A tryptophan in a proline-rich loop is the most distinctive residue of this site, which otherwise lies mostly on helices. The target is a SpoU-type tRNA/rRNA methyltransferase domain-containing protein from Nocardia brasiliensis, and the binder is a 63-residue helical minibinder. Every structure and binding outcome here is a computed prediction, with no assay behind it.

Target: MSIRGYYGIGIWHPKRAANVGGLWRSAMSYDAALIATVGRRYATQASDTCATPKSVPLHHYSDIDDLVGHLPHSCPLVAVELDSRAESLTAFAHPARAMYLLGAEDHGLPASVLDRCHRIVTVPTPAPWSLNVAVAGTLVMHDRYLKRLRLPVPE

Starting binder: MDKEFFFKLAKENFTDEEEQRQFLTAYGYQYKEKGGSLEDFYKVASEFFDDDIIEYLKKVLKQ

Predicted structure:
């Protein structure tokens, strides 16, 4: 289950339930420890599987301070954003523990939130636009899965 | 092998064609950036996705 380390996936101020649901399904496929919403609550949809035993739990944090205050020890907050300071996902070395944070659908992460993140990663694309949040999160989780699959299993 | 796993997962998780196009474009771009053959990419992707999506990918990835 968690042989590839610990990680969570979060969405800042999600606007569309479909994006949270899609990201949640991907989080289940990739054994994330949790999915989170920050600032805006998500109403559970009929298509969600949150009632299933051993499903990935959904947490809510009221703001960035709340999220940061609940991070596990040695668990960097990794923004997924199109930013000049970002590392390309292609070369990104995923930490053993990580909380990935995705931005709002239209405006991404505010600068004040991005400044709280320890690392920034960008999913490279042929066009200079942001991806759908569920798609971006799924690509990050898959990349983590592949890169951490080839590492020694932590004791 | 990992392409087949990821294409299957994406097909199951993204039923909307726009989401599929965005996913495959970004994944294909990264695959090409790492030195992968786009001909091989399209061959495997065509096992999971409709021809119109593959033709779209060829346009946006320039192959």
């Amino acid at each position: 289950m968690s042989i590839r380390g610990y990680y969570g996936i979060g969405i800042w101020h999600p606007k569309r339930a479909a994006n949270v649901g899609g990201l949640w399904r991907s989080a289940m496929s990739y054994d994330a420890a949790l999915i989170a919403t920050v600032g805006r609550r998500y109403a559970t949809q009929a298509s969600d599987t949150c009632a299933t035993p051993k499903s990935v739990p959904l947490h809510h944090y009221s703001d960035i301070d709340d999220l940061v205050g609940h991070l596990p020890h040695s668990c960097p907050l990794v923004a997924v954003e199109l930013d000049s300071r970002a590392e390309s996902l292609t070369a990104f070395a995923h930490p053993a523990r990580a909380m990935y944070l995705l931005g709002a659908e239209d405006h991404g992460l505010p600068a004040s939130v991005l400044d709280r993140c320890h690392r920034i990663v960008t999913v490279p694309t042929p066009a200079p636009w942001s991806l759908n949040v569920a798609v971006a999160g799924t690509l990050v989780m898959h990349d983590r899965y592949l890169k951490r699959l080839r590492l020694p299993v932590p004791e | 092998m990992d392409k087949e796993f990821f294409f299957k997962l994406a097909k199951e998780n993204f039923t909307d064609e726009e989401e599929q196009r965005q996913f495959l474009t970004a994944y294909g771009y990264q695959y090409k950036e790492k030195g992968g053959s786009l001909e091989d990419f399209y061959k495997v992707a065509s096992e999971f996705f409709d021809d119109d999506i593959i033709e779209y990918l060829k346009k946006v990835l320039k192959q």

Each mutant is built on and compared with the baseline, the best design so far.

## Gln22Phe/Leu61Ile

Binder Gln22 packs against target Leu131 and hydrogen-bonds to the Asn132 backbone, while binder Leu61 grazes target Pro126. The Gln22Phe/Leu61Ile substitution is predicted to reduce affinity. No reliable pose emerges. Phenylalanine cannot make glutamine's hydrogen bond, a plausible cause, though the changes are not separated.

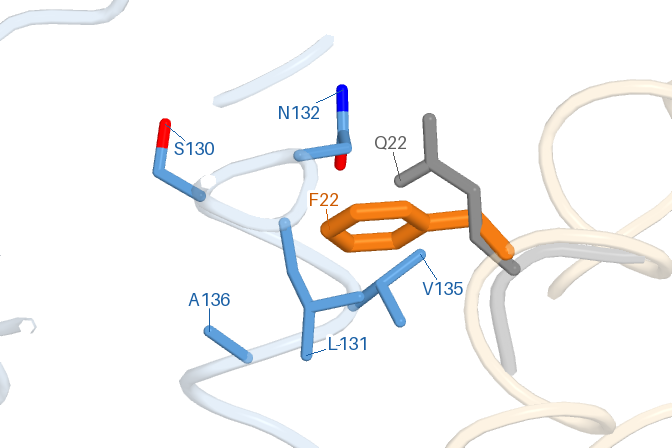
Gln22Phe, overlaid on the earlier pose, near target Leu131, Asn132 and Val135, with the old side chain gray, the new orange and the target blue. In every panel, a dashed line is a polar contact in that particular model; the discussion ignores those that don't recur across predictions.

## Leu61Met

Leu61, in the binder's fourth helix, only brushes target Pro126. With Leu61Met applied, predicted binding is enhanced, and this becomes the baseline. Met61 has no lasting target contact, though binder Phe6 gains target Thr138. The contacts do not clearly explain the gain.

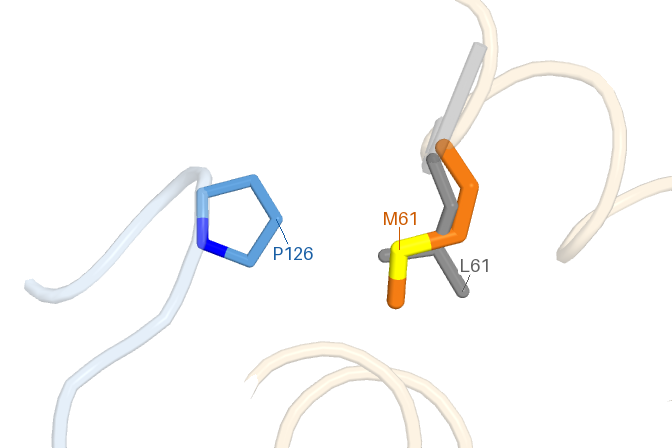
Leu61Met beside target Pro126.

## Thr25Gln

Thr25, in the binder's second helix, rests on target Pro126. What Thr25Gln does, in the model, is reduce binding. Gln25 still touches Pro126, so contacts offer no explanation, though a compact side chain may suit this loop better.

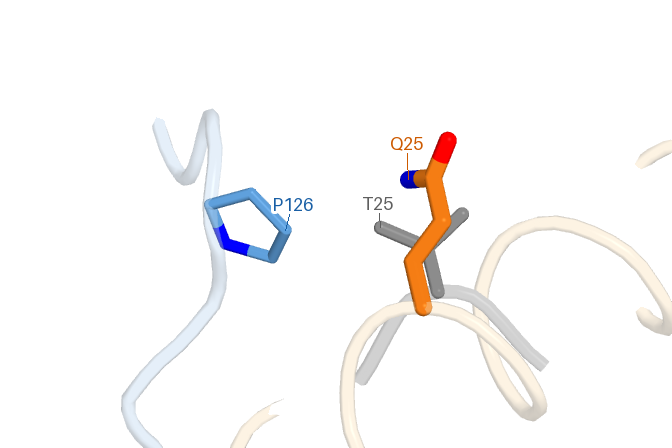
Thr25Gln beside target Pro126.

## Glu33Pro

Glu33, late in the binder's second helix, hydrogen-bonds to target Thr90. Predicted binding strength for Glu33Pro is far below the baseline's. The model cannot place the binder reliably. Proline lacks a backbone amide hydrogen and probably distorts the helix.

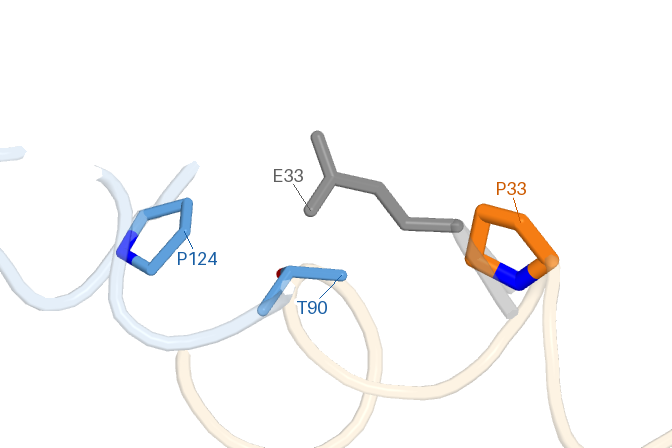
Glu33Pro, overlaid on the earlier pose, near target Thr90 and Pro124.

## Phe6Asn

Phe6, in the binder's first helix, lies against target Thr138, Leu139 and His142. In the Phe6Asn mutant, the modelled hold on the target is about unchanged, and the baseline stays. Asn6 keeps only His142, and binder Leu9 leaves target Ser29. Binder Phe23 and Tyr27 pick up target Thr138 and His142 respectively, which may compensate.

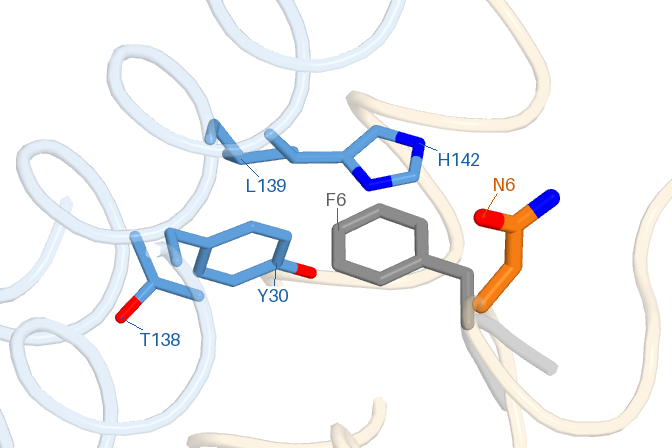
Phe6Asn among target Tyr30, Thr138, Leu139 and His142.

## Ala26Ile/Glu33Leu

Binder Ala26 lightly touches target Val123, Pro124, Thr125, Leu131 and Leu139, and binder Glu33 bonds to target Thr90. The Ala26Ile/Glu33Leu substitution sharply reduces predicted affinity. No dependable pose is found. Isoleucine may overfill the enclosed space around the alanine, but Leu33 could contribute.

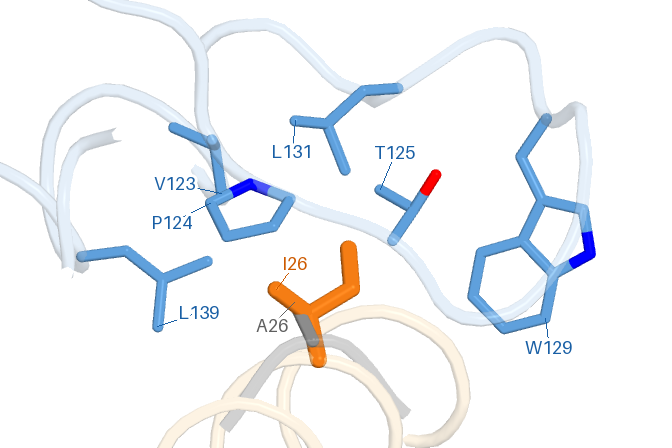
Ala26Ile amid target Val123, Pro124, Thr125, Trp129, Leu131 and Leu139.

## Leu9Ile

Leu9, in the binder's first helix, sits against target Ser29 and Tyr30. With Leu9Ile applied, binding is expected to be reduced. Ile9 keeps both partners and binder Asn13 gains target Arg25, so the contacts leave the loss unexplained.

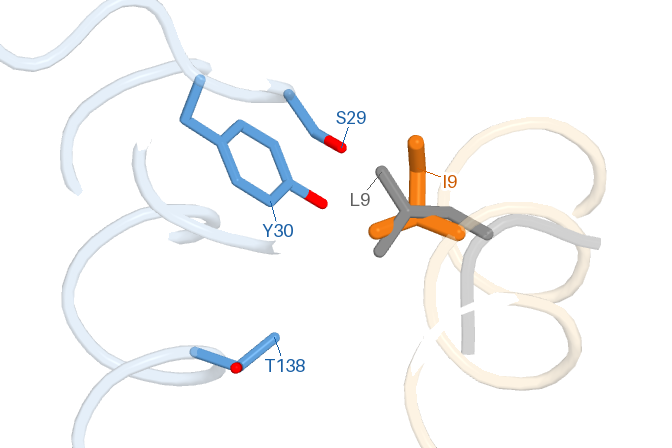
Leu9Ile near target Ser29, Tyr30 and Thr138.

## Glu19Met/Gln22Ile

Binder Glu19 skims target Asn132 and Val135, while binder Gln22 meets target Leu131 and bonds to the Asn132 backbone. What Glu19Met/Gln22Ile does is greatly reduce computed binding. The pose becomes uncertain. Losing the glutamine's hydrogen bond is again a suspect, though again not isolated.

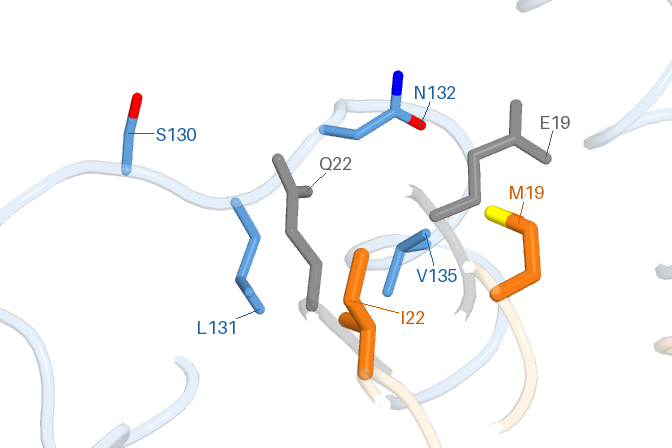
Gln22Ile/Glu19Met near target Leu131, Asn132 and Val135.

## Met1Ser/Glu33Lys

Binder Met1 grazes target Leu146, and binder Glu33 bonds to target Thr90. Predicted binding strength for Met1Ser/Glu33Lys seems level with the baseline, which is retained. Ser1 has no stable contact, Lys33 merely brushes target Thr90 and Pro124, and binder Asp2 gains target Leu146. Tolerance of a charge reversal suggests that the glutamate contributes little.

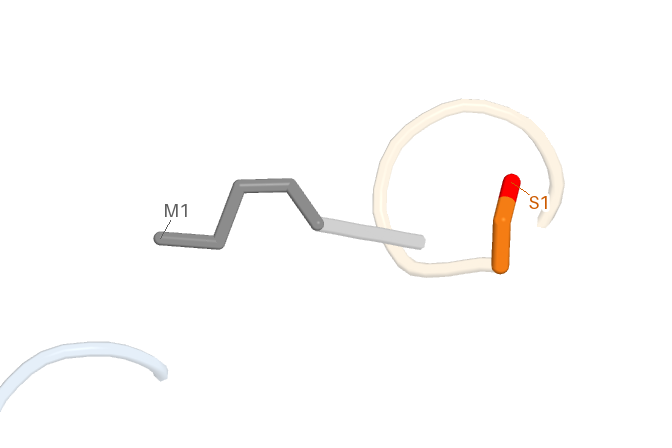
Met1Ser, with the old binder overlaid on the new pose and no target residue close enough to draw.

## Phe23Gly/Met61Leu

Phe23, in the binder's second helix, packs against target Leu139, while binder Met61 has no regular partner. In the Phe23Gly/Met61Leu mutant, the predicted hold is stronger, making it the baseline. Gly23 just reaches target Val135 and Leu139, and Leu61 brushes target Pro126 again. Binder Glu19 now packs and hydrogen-bonds with target Asn132, and binder Asp2 meets target Leu146, while binder Leu9 and Phe14 lose target Ser29 and Ala134. Removing the ring may let the helix settle differently, but neither change is tested alone.

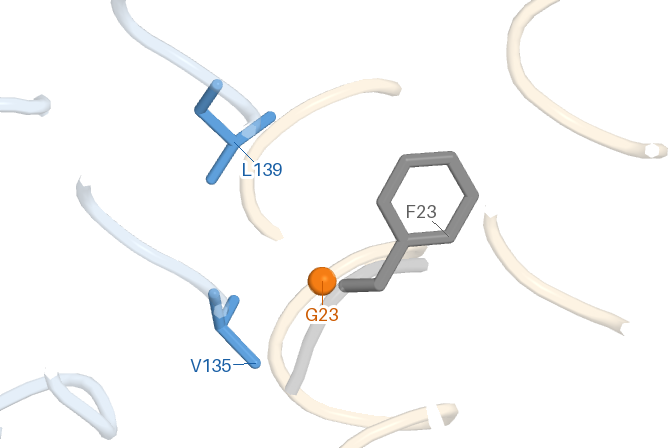
Phe23Gly near target Val135 and Leu139.

## Glu33Gly

Binder Glu33 still hydrogen-bonds to target Thr90. The Glu33Gly substitution is roughly neutral for predicted affinity and is not kept. Gly33 makes no lasting contact, so the bond appears dispensable, and proline's penalty more likely came from the backbone.

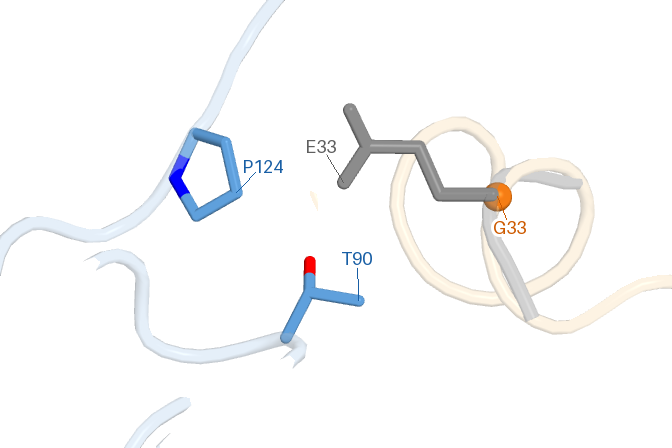
Glu33Gly near target Thr90 and Pro124.

## Glu19Leu/Gln30Met

Binder Glu19 bonds to target Asn132 and packs against it and Val135, while binder Gln30 touches target Pro124. With Glu19Leu/Gln30Met applied, modelled binding is enhanced, and both changes are carried forward. Leu19 keeps the packing without the bond, and Met30 adds target Leu89, although binder Gln22 and Thr25 lose target Trp129. Nonpolar side chains plausibly suit these largely greasy patches, but the credit cannot be divided.

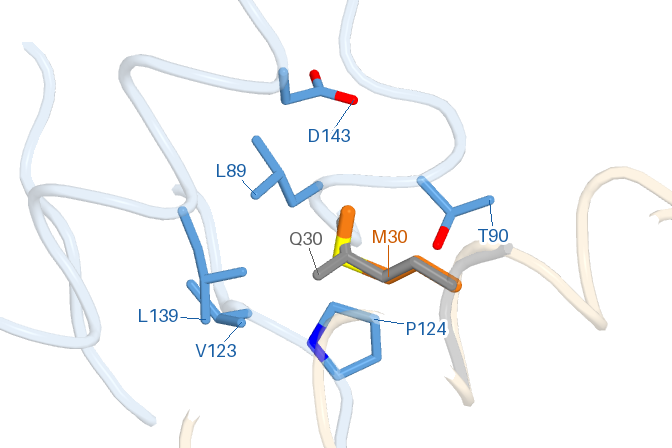
Gln30Met among target Leu89, Thr90, Val123, Pro124, Leu139 and Asp143.

## Tyr27Glu

Tyr27, in the binder's second helix, lies on target Leu139 and His142 and hydrogen-bonds to the histidine. What Tyr27Glu does, by prediction, is severely weaken binding. No convincing pose remains. Glutamate probably fails to replace the ring's packing and brings a charge against the leucine.

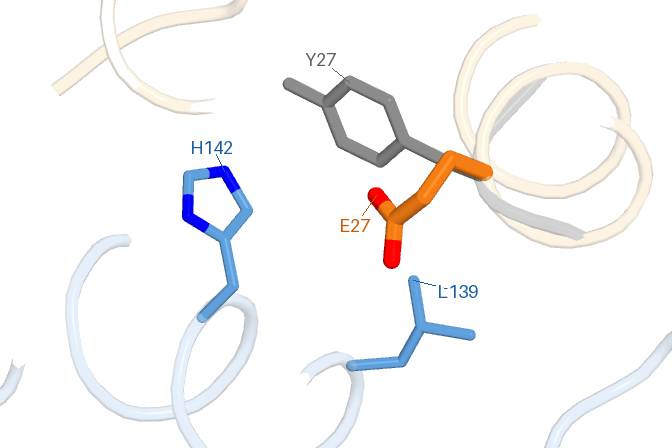
Tyr27Glu, overlaid on the earlier pose, near target Leu139 and His142.

## Phe49Leu

Phe49 sits in a binder loop without consistent target contact. Computed binding strength for Phe49Leu seems level with the baseline, so phenylalanine stays. Leu49 also remains off the interface, which likely explains the indifference, though binder Thr25 regains target Trp129.

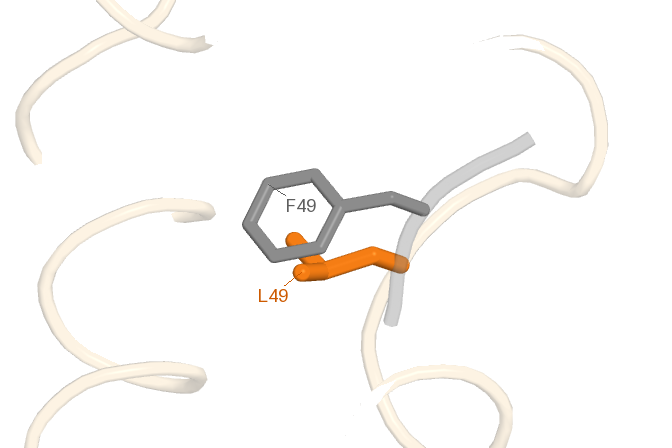
Phe49Leu, with no target residue close enough to draw.

## Leu61Met on the Gly23 baseline

Binder Leu61 again just touches target Pro126. In this Leu61Met mutant, the predicted hold is essentially unchanged, and leucine stays. Met61 makes no lasting contact. Its earlier benefit apparently depends on the surrounding design.

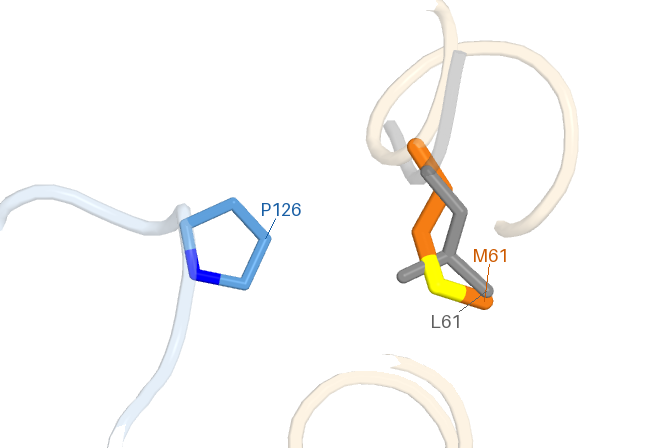
Leu61Met near target Pro126.

## Gly23Leu/Glu33Met

Binder Gly23 skims target Val135 and Leu139, and binder Glu33 packs and bonds with target Thr90. The Gly23Leu/Glu33Met substitution enhances predicted affinity and becomes the baseline. Leu23 packs against target Val135, Thr138 and Leu139, and Met33 against Thr90 and Pro124. Binder Asn13 gains hydrogen bonds to target Arg25 and Ser29, and binder Leu9 regains Ser29. Binder Tyr27 loses its bond to target His142, and binder Lys34 is no longer near the like-charged target Lys147. Added nonpolar packing is a likely reason, with either change or both responsible.

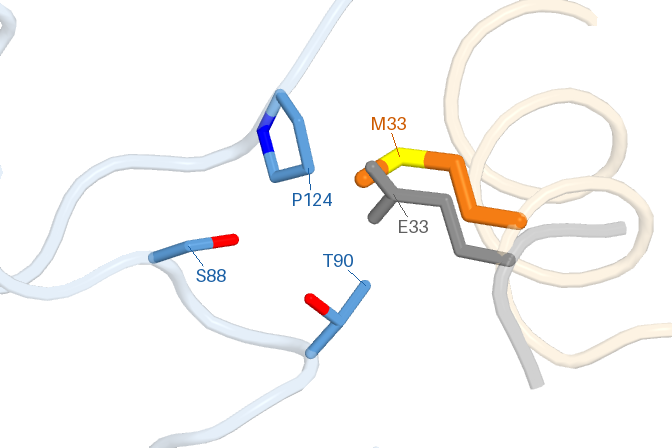
Glu33Met near target Ser88, Thr90 and Pro124.

## Leu9Val

Binder Leu9 rests on target Ser29 and Tyr30. With Leu9Val applied, binding is predicted to be enhanced, and valine is kept. Val9 touches only Tyr30. Binder Asn13 adds hydrogen bonds to target Ser26 and the Arg25 backbone, and binder Phe14 reaches target Gly22, while binder Leu23 loses target Leu139. Since the similarly branched isoleucine fared worse, valine's smaller size may be what lets these neighbours approach.

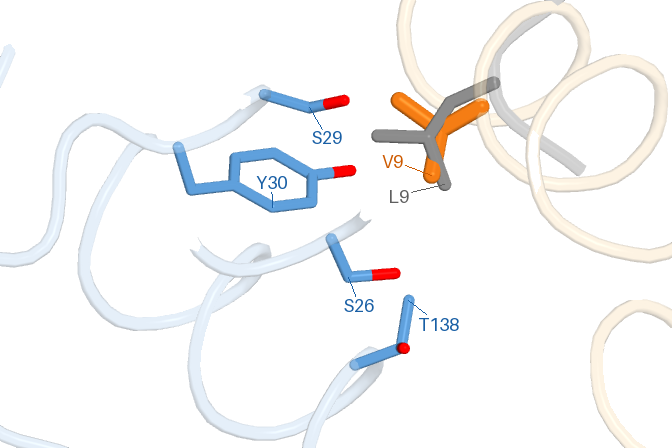
Leu9Val near target Ser26, Ser29, Tyr30 and Thr138.

## Asp2Asn/Gln22Ile

Binder Asp2 touches target Leu146, while binder Gln22 packs against target Leu131 and Val135 and bonds to the Asn132 backbone. What Asp2Asn/Gln22Ile does is cut predicted binding sharply. Asn2 only grazes target His142, Tyr145 and Leu146, and Ile22 keeps just Val135. Binder Asn13, Leu19 and Thr25 lose target Ser26, Val135 and Pro126 respectively, despite some new packing elsewhere. Every mutant replacing Gln22 fares worse, which implicates its hydrogen bond, although each carries a second change.

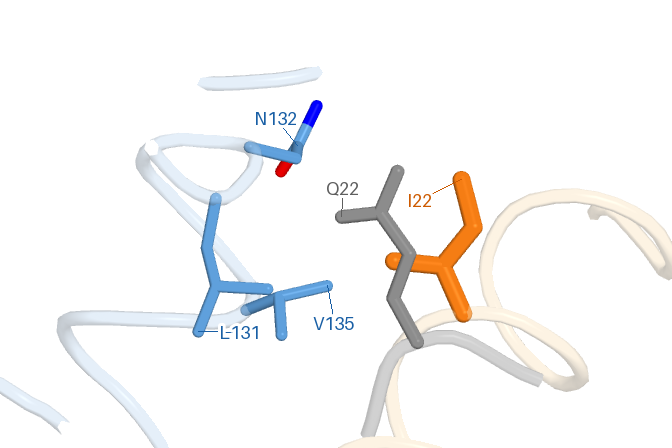
Gln22Ile near target Leu131, Asn132 and Val135.

## What the target favors

The best design is the Leu9Val mutant, which carries Leu9Val/Glu19Leu/Phe23Leu/Gln30Met/Glu33Met relative to the start. It is predicted to bind far better than the starting binder, with a confidently modelled interface.

Final binder: MDKEFFFKVAKENFTDEELQRQLLTAYGYMYKMKGGSLEDFYKVASEFFDDDIIEYLKKVLKQ

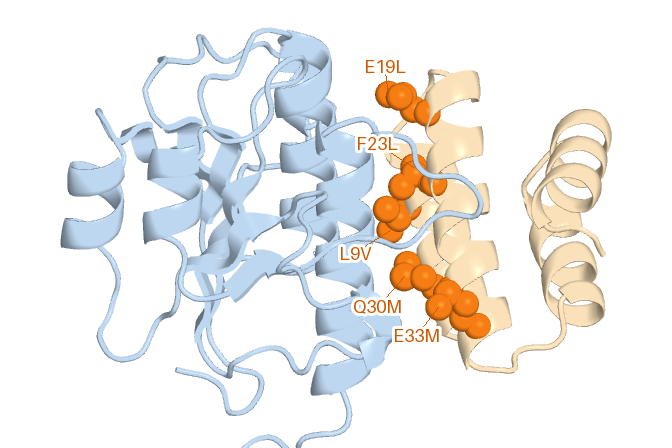
The final complex, with the target pale blue, the binder pale orange and side chains that differ from the start as orange spheres.

The predictions favor nonpolar side chains along the binder's second helix: leucines at 19 and 23 against target Val135, and methionines at 30 and 33 against target Thr90 and Pro124. These arrived in pairs, so their individual worth is uncertain. They also favor the ring of binder Tyr27 on target His142, and compact residues at binder positions 9, 25 and probably 26: valine by target Tyr30, threonine by Pro126 and Trp129, and alanine by Leu131 and Leu139.

Among polar contacts, the predictions most clearly support keeping binder Gln22 on the target's Asn132 backbone. Binder Asn13 bonds to target Arg25, Ser26 and Ser29, and binder Lys34 forms a salt bridge with target Asp143, but neither is tested directly. Binder positions 6, 49 and 61 show some latitude. The changes to avoid, as modelled, are proline at 33, glutamate at 27, glutamine at 25, isoleucine at 9 and, less certainly, bulk at 26 or a nonpolar replacement at 22.